User: The target is an aminoglycoside 6-adenylyltransferase from Weeksellaceae, possibly just one domain: MTQLQMINKTKSIAQQDENVSAVFMYGSFTKSEGDKYSDIEFYIFLKNKENFSSEKWVNQIHPVALYFTNEYGSEVAIFENMVRGEYHF

The starting design is a 91-residue minibinder: QVIEFEGPGDDVIFFFVKEDDPKEQLKIVLEIVAIIAKKQGLEEVDLSEITEEMDADEVFNAVRSILKKLAEENDDGIWSRMLENFDALRQ

Folding the sequences together gives this model.
Amino acid sequence: MTQLQMINKTKSIAQQDENVSAVFMYGSFTKSEGDKYSDIEFYIFLKNKENFSSEKWVNQIHPVALYFTNEYGSEVAIFENMVRGEYHF
Amino acid sequence: QVIEFEGPGDDVIFFFVKEDDPKEQLKIVLEIVAIIAKKQGLEEVDLSEITEEMDADEVFNAVRSILKKLAEENDDGIWSRMLENFDALRQ
């Protein structure tokens, strides 16, 4: 899975999920060897957070190898193909 | 109603809002505006300007006023684009 495919899959899953009321995605172009965007952050707005599992939700995008909460409270996924995503719920 | 917006320039900015209630849609838009402003290091957007007593038109005008101020005070084209898209909602 490429970073672009992850972005598109995240949009698609969020759009289909009735518990998701809005999505905001932010990232900046980072000039580097490889010409890739910087890490993309997703803000997923939920109607109901009761019994919600963020790790379960993110696994719908692609199998997650490592999932952790950073010091800012952001949920970070390293997918099995080493693509990284940051999700805010 | 789905509201979609993509930002200009080098930034990858996209959002959509699925909420059907006009006031709730506008509250979500303002929350997104506040997030973007914070990431750009701007002064904190005051979300308390929106109250339960306000009708949808009052909320719309309050959010628009915030966007207009941001567009006037900042050279970044994102705010002008957001204001243009926001005004198009009142077509």
């Amino acid at each position: 899975m490429t970073q672009l495919q992850m972005i598109n899959k995240t949009k698609s899953i969020a759009q289909q999920d009735e518990n998701v009321s809005a999505v905001f995605m932010y990232g900046s172009f980072t000039k580097s060897e490889g010409d890739k965007y910087s890490d993309i952050e997703f803000y997923i707005f939920l109607k109901n957070k009761e019994n919600f599992s963020s790790e379960k939700w993110v696994n719908q995008i692609h199998p997650v190898a490592l999932y952790f909460t950073n010091e800012y409270g952001s949920e970070v996924a390293i997918f099995e193909n080493m693509v990284r995503g940051e999700y805010h719920f | 109603q789905v509201i979609e917006f993509e930002g200009p320039g080098d930034d990858v900015i996209f959002f959509f809002v699925k909420e059907d209630d006009p006031k709730e849609q506008l509250k979500i838009v303002l929350e997104i505006v506040a997030i973007i402003a914070k990431k750009q290091g701007l002064e904190e957007v005051d979300l308390s300007e929106i109250t339960e007593e306000m009708d949808a038109d009052e909320v719309f005008n309050a959010v628009r006023s915030i966007l207009k101020k941001l567009a006037e005070e900042n050279d970044d084209g994102i705010w002008s684009r957001m204001l243009e898209n926001f005004d198009a909602l009142r077509q």

Where do they meet?

Advisor: The binder's second strand pairs with the target strand running through V23, M25 and G27. The binder's first helix covers target F24, Y26, Y43 and F45, beside E41, while a target helix bearing K11, A14 and Q15 flanks the paired strands. Every structure and binding effect here is computed by a predictive model, not measured.

User: Starting from that working design, is D11L/I13K/I32Y harmful or helpful?

Advisor: Harmful, the prediction suggests. Binder I13 rests against target F24 and Y26, whereas lysine lies against T30. In the binder helix, tyrosine at 32 keeps target F24 but loses F45. Binder L11 trades contact with target Y26 for a backbone bond to G27, which binder V12 loses. Reduced cover of the aromatic rings may be the cost.

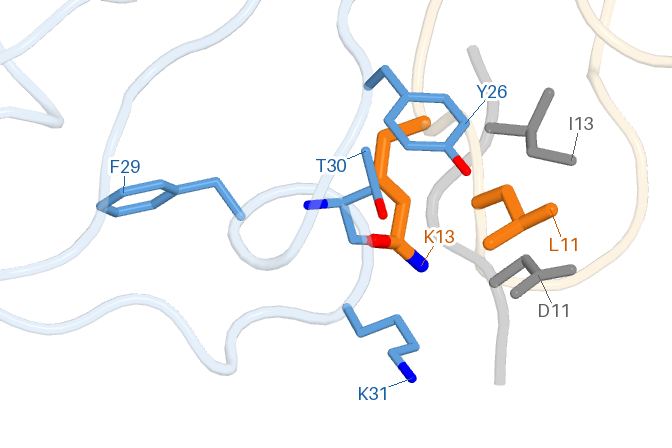
D11L and I13K near target Y26, F29, T30 and K31, with the old binder overlaid on the new pose, old side chains gray, new ones orange and target residues blue. Dashes in these pictures mark polar contacts in a single prediction; only those that persist from model to model count as bonds in the text.

User: Does I13W/F14W/V17E make the binder stickier?

Advisor: No, it is predicted to be less sticky. Binder W13 keeps target F24 but loses Y26, W14 loses its backbone bond to target M25, and E17 gives up valine's contact with target A22. Binder V12 also loses its bond to target G27, so the bulky tryptophans may be disrupting the strand pairing.

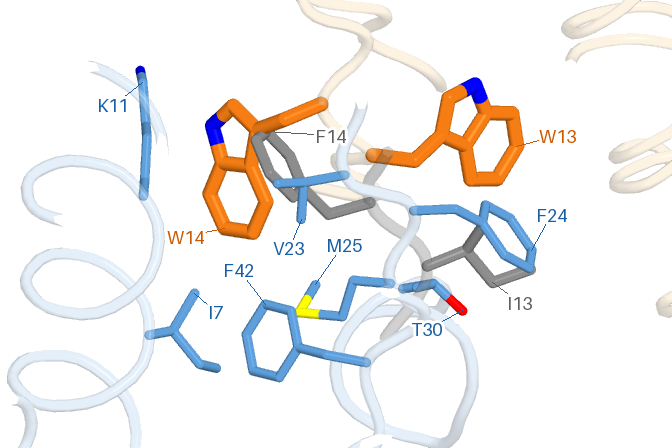
F14W and I13W near target K11, F24 and M25, with the old binder overlaid on the new pose.

User: Would you expect I13S/V17K/E31K to help engage the target?

Advisor: No, predicted engagement is about the same, though the pose shifts. Binder S13 leaves target F24 and Y26 for a backbone bond to M25, and binder V12 takes over those rings. Binder K17 leaves target A22 to hydrogen-bond with the backbone of A14, Q15, D17 and V20, as binder K18 does in the working design. That suggests the strand slips by a residue. Binder position 31 touches target F45 with either charge.

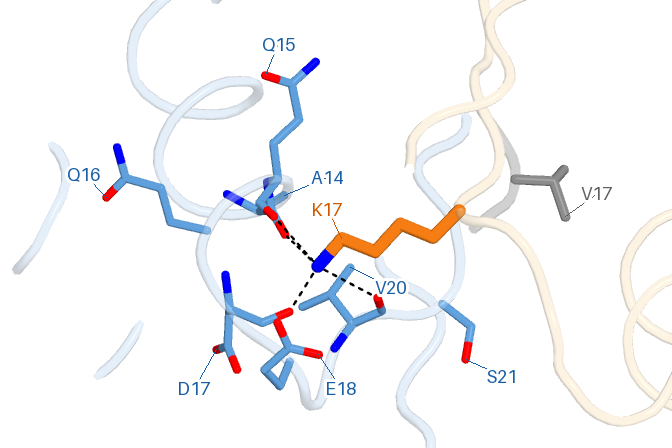
V17K beside target A14, Q15, D17, V20 and S21.

User: Is I28V/K39A helpful or harmful?

Advisor: Harmful, by the prediction. Binder K39 forms a salt bridge with target E41, and alanine keeps only the contact with target Y26. Binder position 28 just grazes the target either way. The lost charge pair is a plausible cause, although binder V17 and K18 also lose contacts.

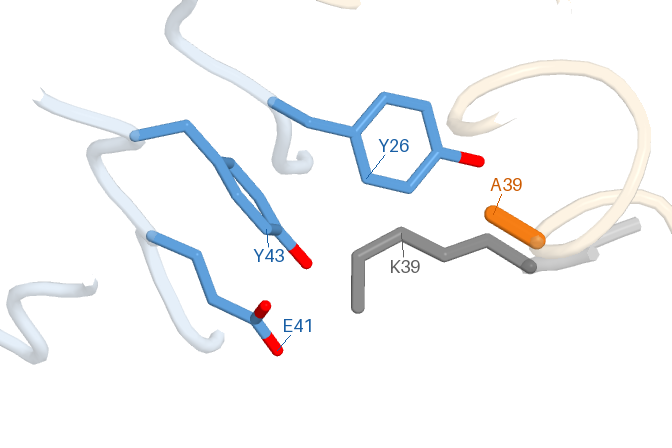
K39A beside target Y26, E41 and Y43.

User: Is the binder stickier with D11T/F16V/I36M?

Advisor: No, it should be about equally sticky. On the binder strand, T11 loses target Y26, and V16 loses A14 while keeping Q15, V23 and the backbone bond to V23. Binder M36 covers target F24 as isoleucine does. With the pairing preserved at 16, the smaller side chain seems tolerable here.

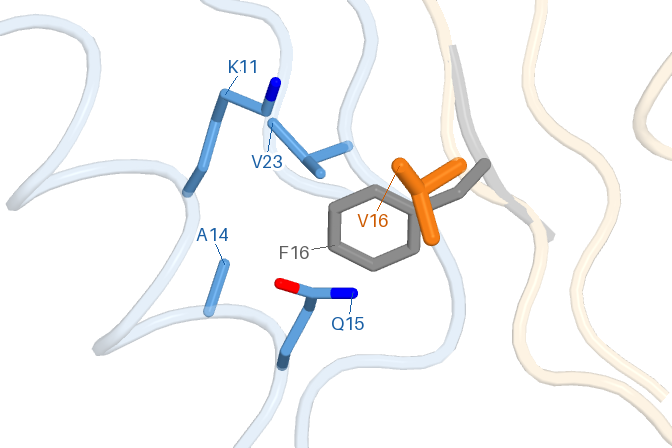
F16V beside target K11, A14, Q15 and V23.

User: Should F15L/I35Y help engagement?

Advisor: No, it is expected to hinder engagement greatly. Binder F15 and I35 both touch target F24. Leucine at 15 still does, but tyrosine at 35 leaves it, keeping target Y43 and adding F45. Shrinking one side chain and enlarging the other probably spoils the fit around F24, though their effects cannot be separated.

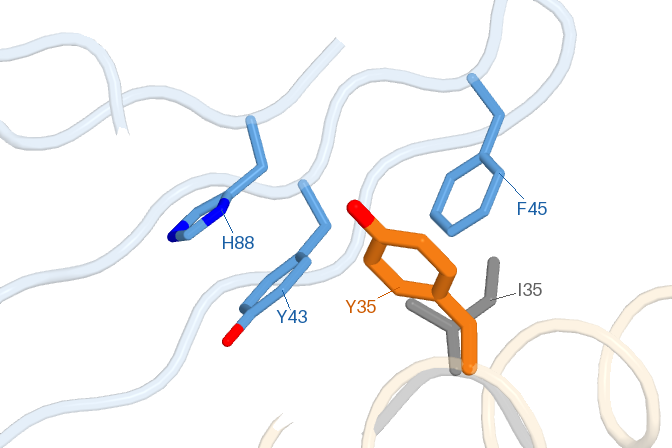
I35Y near target Y43, F45 and H88, with the old binder overlaid on the new pose.

User: Does D11S/F14I/I32V harm or help?

Advisor: It harms predicted binding, and the pose shifts. Binder F14 normally touches target K11 and M25 and bonds to the M25 backbone, but isoleucine meets F24 instead. Binder S11 leaves target Y26 for G27, T30 and K31, while V32 retains target F24 and F45. The strand appears to slip again, but so does the roughly neutral I13S/V17K/E31K, so slippage alone is an incomplete explanation.

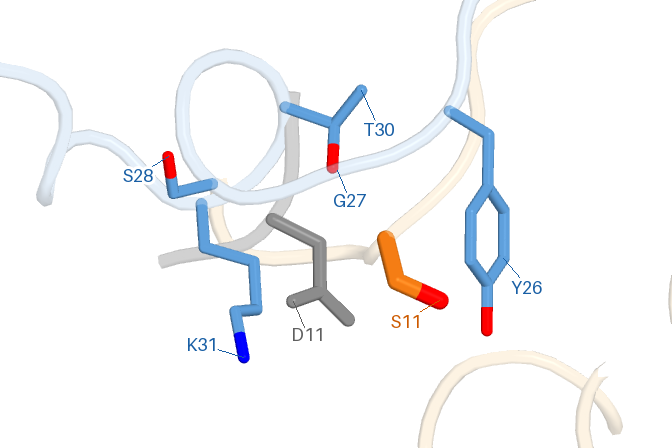
D11S beside target Y26, G27, S28, T30 and K31.

User: Does G7F/I13V make it stickier?

Advisor: Yes, stickier in the prediction, and this variant becomes the working design. Binder V13 exchanges contact with target F24 and Y26 for contact and a backbone bond with M25. Elsewhere, binder E6 gains a salt bridge to target K11, and binder K39 a hydrogen bond to target Y43. Compact valine may let the strands settle together. Binder position 7 has no steady target contact either way, but could contribute indirectly.

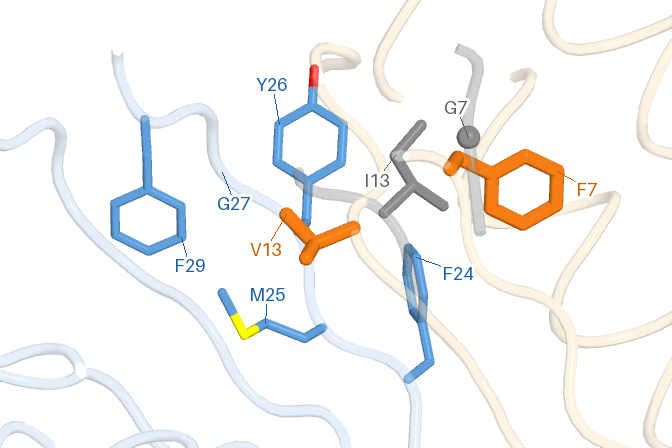
I13V and G7F, with target F24, M25, Y26, G27 and F29.

User: Would you expect E4K/V13N/E19K to improve engagement?

Advisor: No, it should hinder it. Binder E4, on the first strand, forms a salt bridge with target K11, which lysine cannot do. Binder N13 hydrogen-bonds to the target G27 backbone but gives up valine's hold on M25. Binder position 19 only brushes target S21 either way. The lost charge pair and weakened strand pairing could both matter.

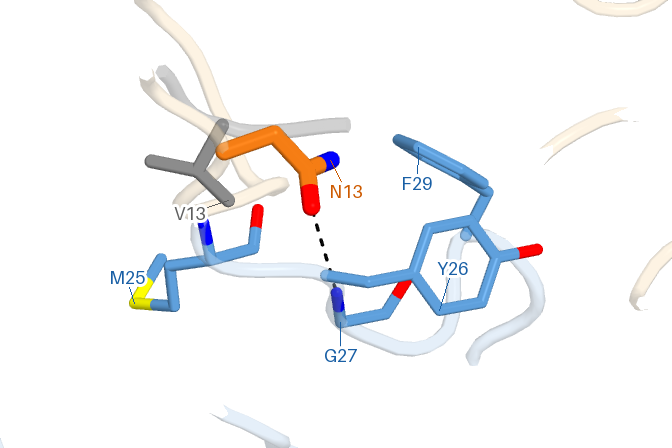
V13N beside target M25, Y26, G27 and F29.

User: Is F16V/E31D harmful or helpful?

Advisor: Neither, going by the prediction. Binder V16 loses phenylalanine's reach to target K11 and A14 but again keeps Q15 and the V23 pairing. Binder position 31 only skims target F45 with either acid, so shortening it probably costs little.

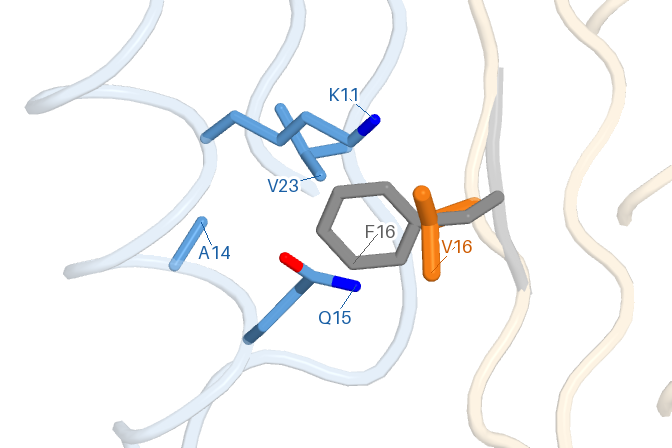
F16V with target K11, A14, Q15 and V23.

User: Would D11N/E31Y make the binder stickier?

Advisor: No, the modelled binder is less sticky. Binder N11 stays against target Y26 but lacks the backbone bond to G27 that aspartate makes in this working design. Binder Y31 finds no steady partner, not even target F45, and binder K39 loses its hydrogen bond to target Y43. The tyrosine seems to offer nothing to offset these losses.

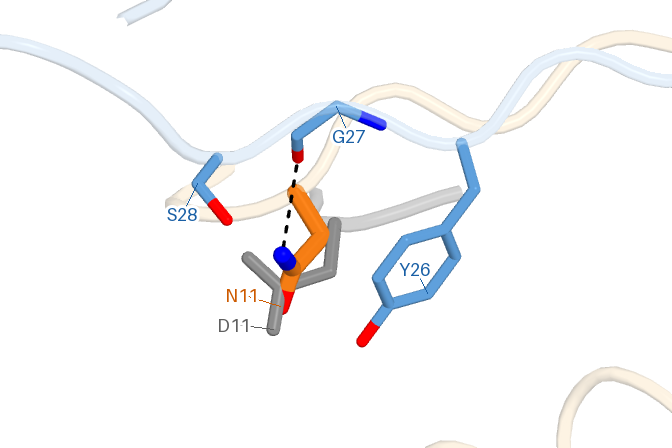
D11N beside target Y26, G27 and S28.

User: Should E6R/K18D/K39N aid engagement?

Advisor: No, predicted engagement falls sharply. Binder R6 puts a positive charge near target K11, replacing a salt bridge. Binder K18 hydrogen-bonds to the backbone of target A14, Q15, D17 and V20, where carbonyls at a helix end would welcome a positive group, but aspartate keeps only the backbone pairing with S21. Binder N39 loses the salt bridge to target E41. All three look electrostatically unfavorable, and none is isolated.

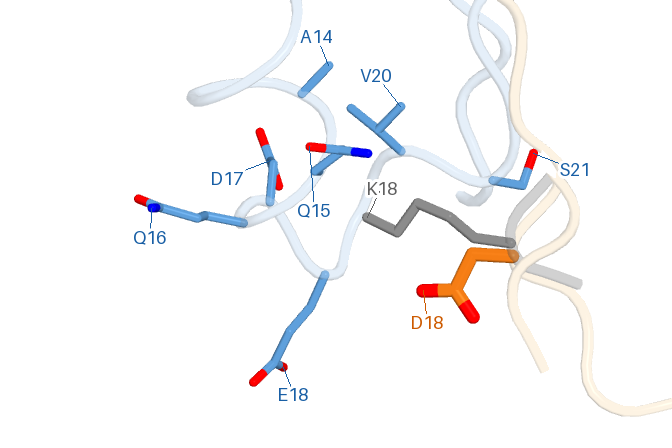
K18D beside target A14, Q15, D17, V20 and S21.

User: Is F14E/K18W helpful or harmful?

Advisor: Neither, apparently, as predicted binding hardly changes. Binder E14 keeps its hold on target M25 and forms a salt bridge with K11, while binder E6 loses its own. Binder W18 gives up lysine's side-chain hydrogen bonds but spreads over target A14, Q15 and V20 through V23. Broad surface contact may compensate for the polar bonds.

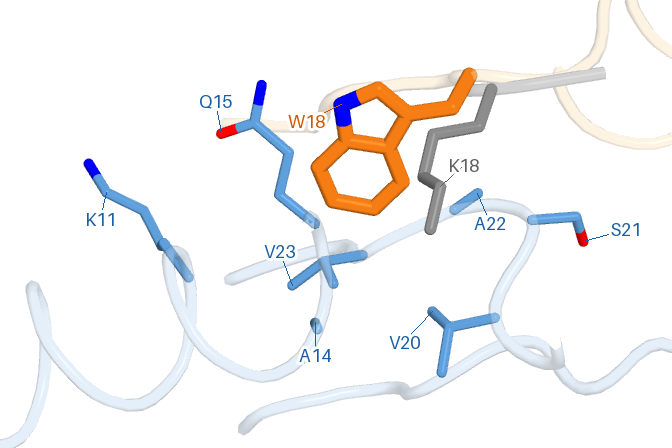
K18W beside target A14, Q15, V20, S21, A22 and V23.

User: Does Q1S/I36L add stickiness?

Advisor: Yes, it is predicted to be stickier and is carried forward as the working design. In the binder helix, I36 touches only target F24, whereas leucine also reaches Y26. Binder V13 gains Y26 too. Fuller cover of that ring may outweigh the lost bonds from binder E6 to target K11 and binder K39 to target Y43. Binder position 1 makes no steady contact either way, so leucine is the likelier contributor, though this is unproven.

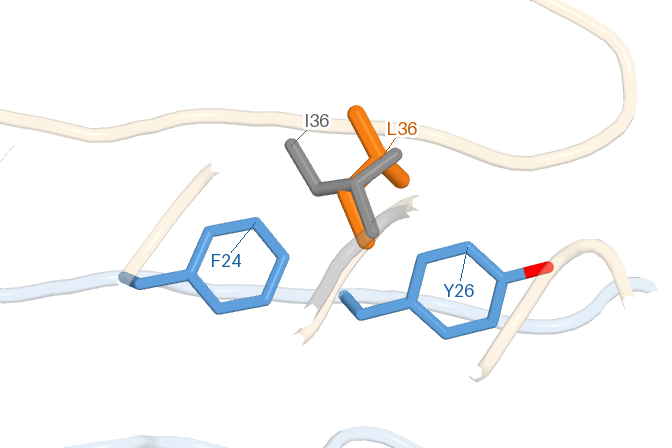
I36L beside target F24 and Y26.

User: Would you expect V12E/Q25M/Q40M to help engagement?

Advisor: Yes, it should help, and this becomes the working design. Binder E12 keeps valine's contact with target M25 and backbone bond to G27, but loses Y37. Binder helix positions 25 and 40 have no steady target contact before or after. Binder S1 gains a hydrogen bond to target Q15, but the contacts do not clearly explain the improvement.

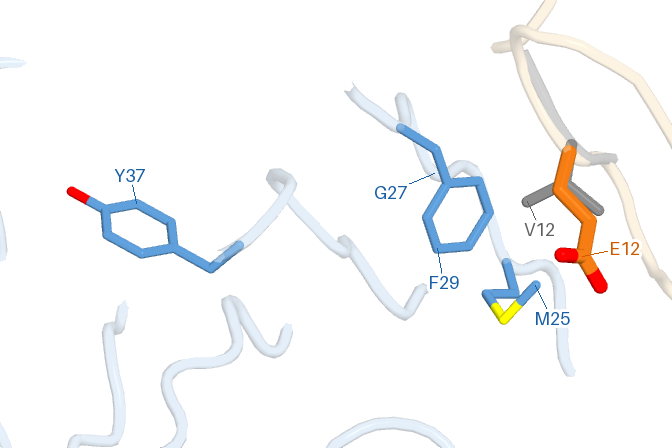
V12E beside target M25, G27, F29 and Y37.

User: Is E12T/I32L harmful or helpful?

Advisor: Very harmful, according to the prediction. Yet binder T12 keeps target M25 and G27, and L32 keeps F24 and F45. The losses lie elsewhere: binder S1 and D11 lose hydrogen bonds to target Q15 and Y26, and binder V17 leaves target A22. Every variant replacing I32 fares worse, hinting that its shape matters, but the contacts hardly account for so large a drop.

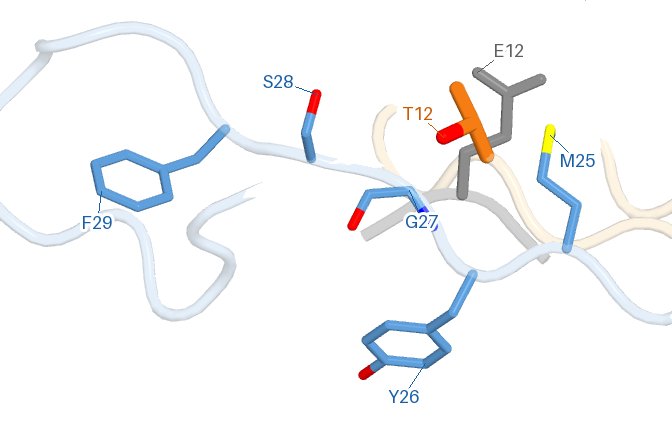
E12T beside target M25, Y26, G27, S28 and F29.

User: Does F16V/K18Y make the binder stickier?

Advisor: No, less sticky is the prediction. Binder V16 keeps only its backbone bond to target V23. Binder Y18 lies along target Q15 and V20 through A22, without lysine's side-chain hydrogen bonds or tryptophan's reach to A14 and V23. Since F16V is tolerated in other variants, the cost may come from tyrosine, or from loosening both positions together.

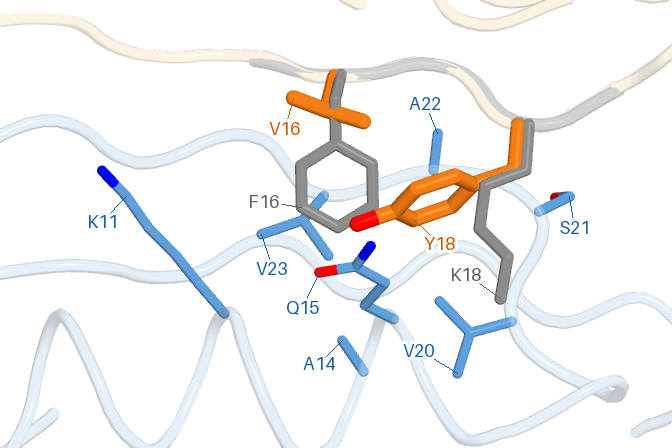
K18Y and F16V beside target A14, Q15, V20, S21, A22 and V23.

User: Which design comes out best, and what does this target want?

Advisor: The best carries Q1S/G7F/V12E/I13V/Q25M/I36L/Q40M, with a confidently modelled interface and far better predicted binding than the start: SVIEFEFPGDDEVFFFVKEDDPKEMLKIVLEIVAILAKKMGLEEVDLSEITEEMDADEVFNAVRSILKKLAEENDDGIWSRMLENFDALRQ

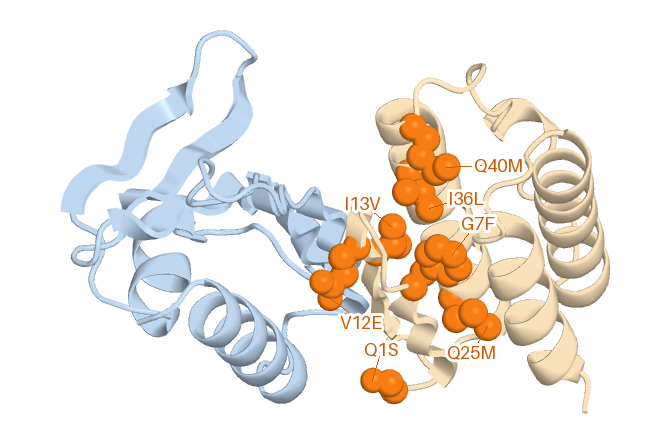
The final complex, with the target pale blue, the binder pale orange and side chains that differ from the start as orange spheres.

The predictions favor a binder strand whose positions 12, 14, 16 and 18 pair with the backbone of target G27, M25, V23 and S21. Target F24, Y26, Y43 and F45 suit closely fitting hydrophobic side chains, supplied by binder V13, F15, I32, I35 and L36. They also favor lysine at binder 39 for target E41, and lysine at 18 for the backbone around the target's helix end, with tryptophan a possible alternative. Binder D11, against target Y26, and E12 appear worth keeping, while position 16 can tolerate valine.

The predictions disfavor tryptophans at binder 13 and 14, tyrosine at 32 or 35, aspartate at 18, and positive charges near target K11. Because the substitutions come in groups, each of these single-position preferences remains an inference.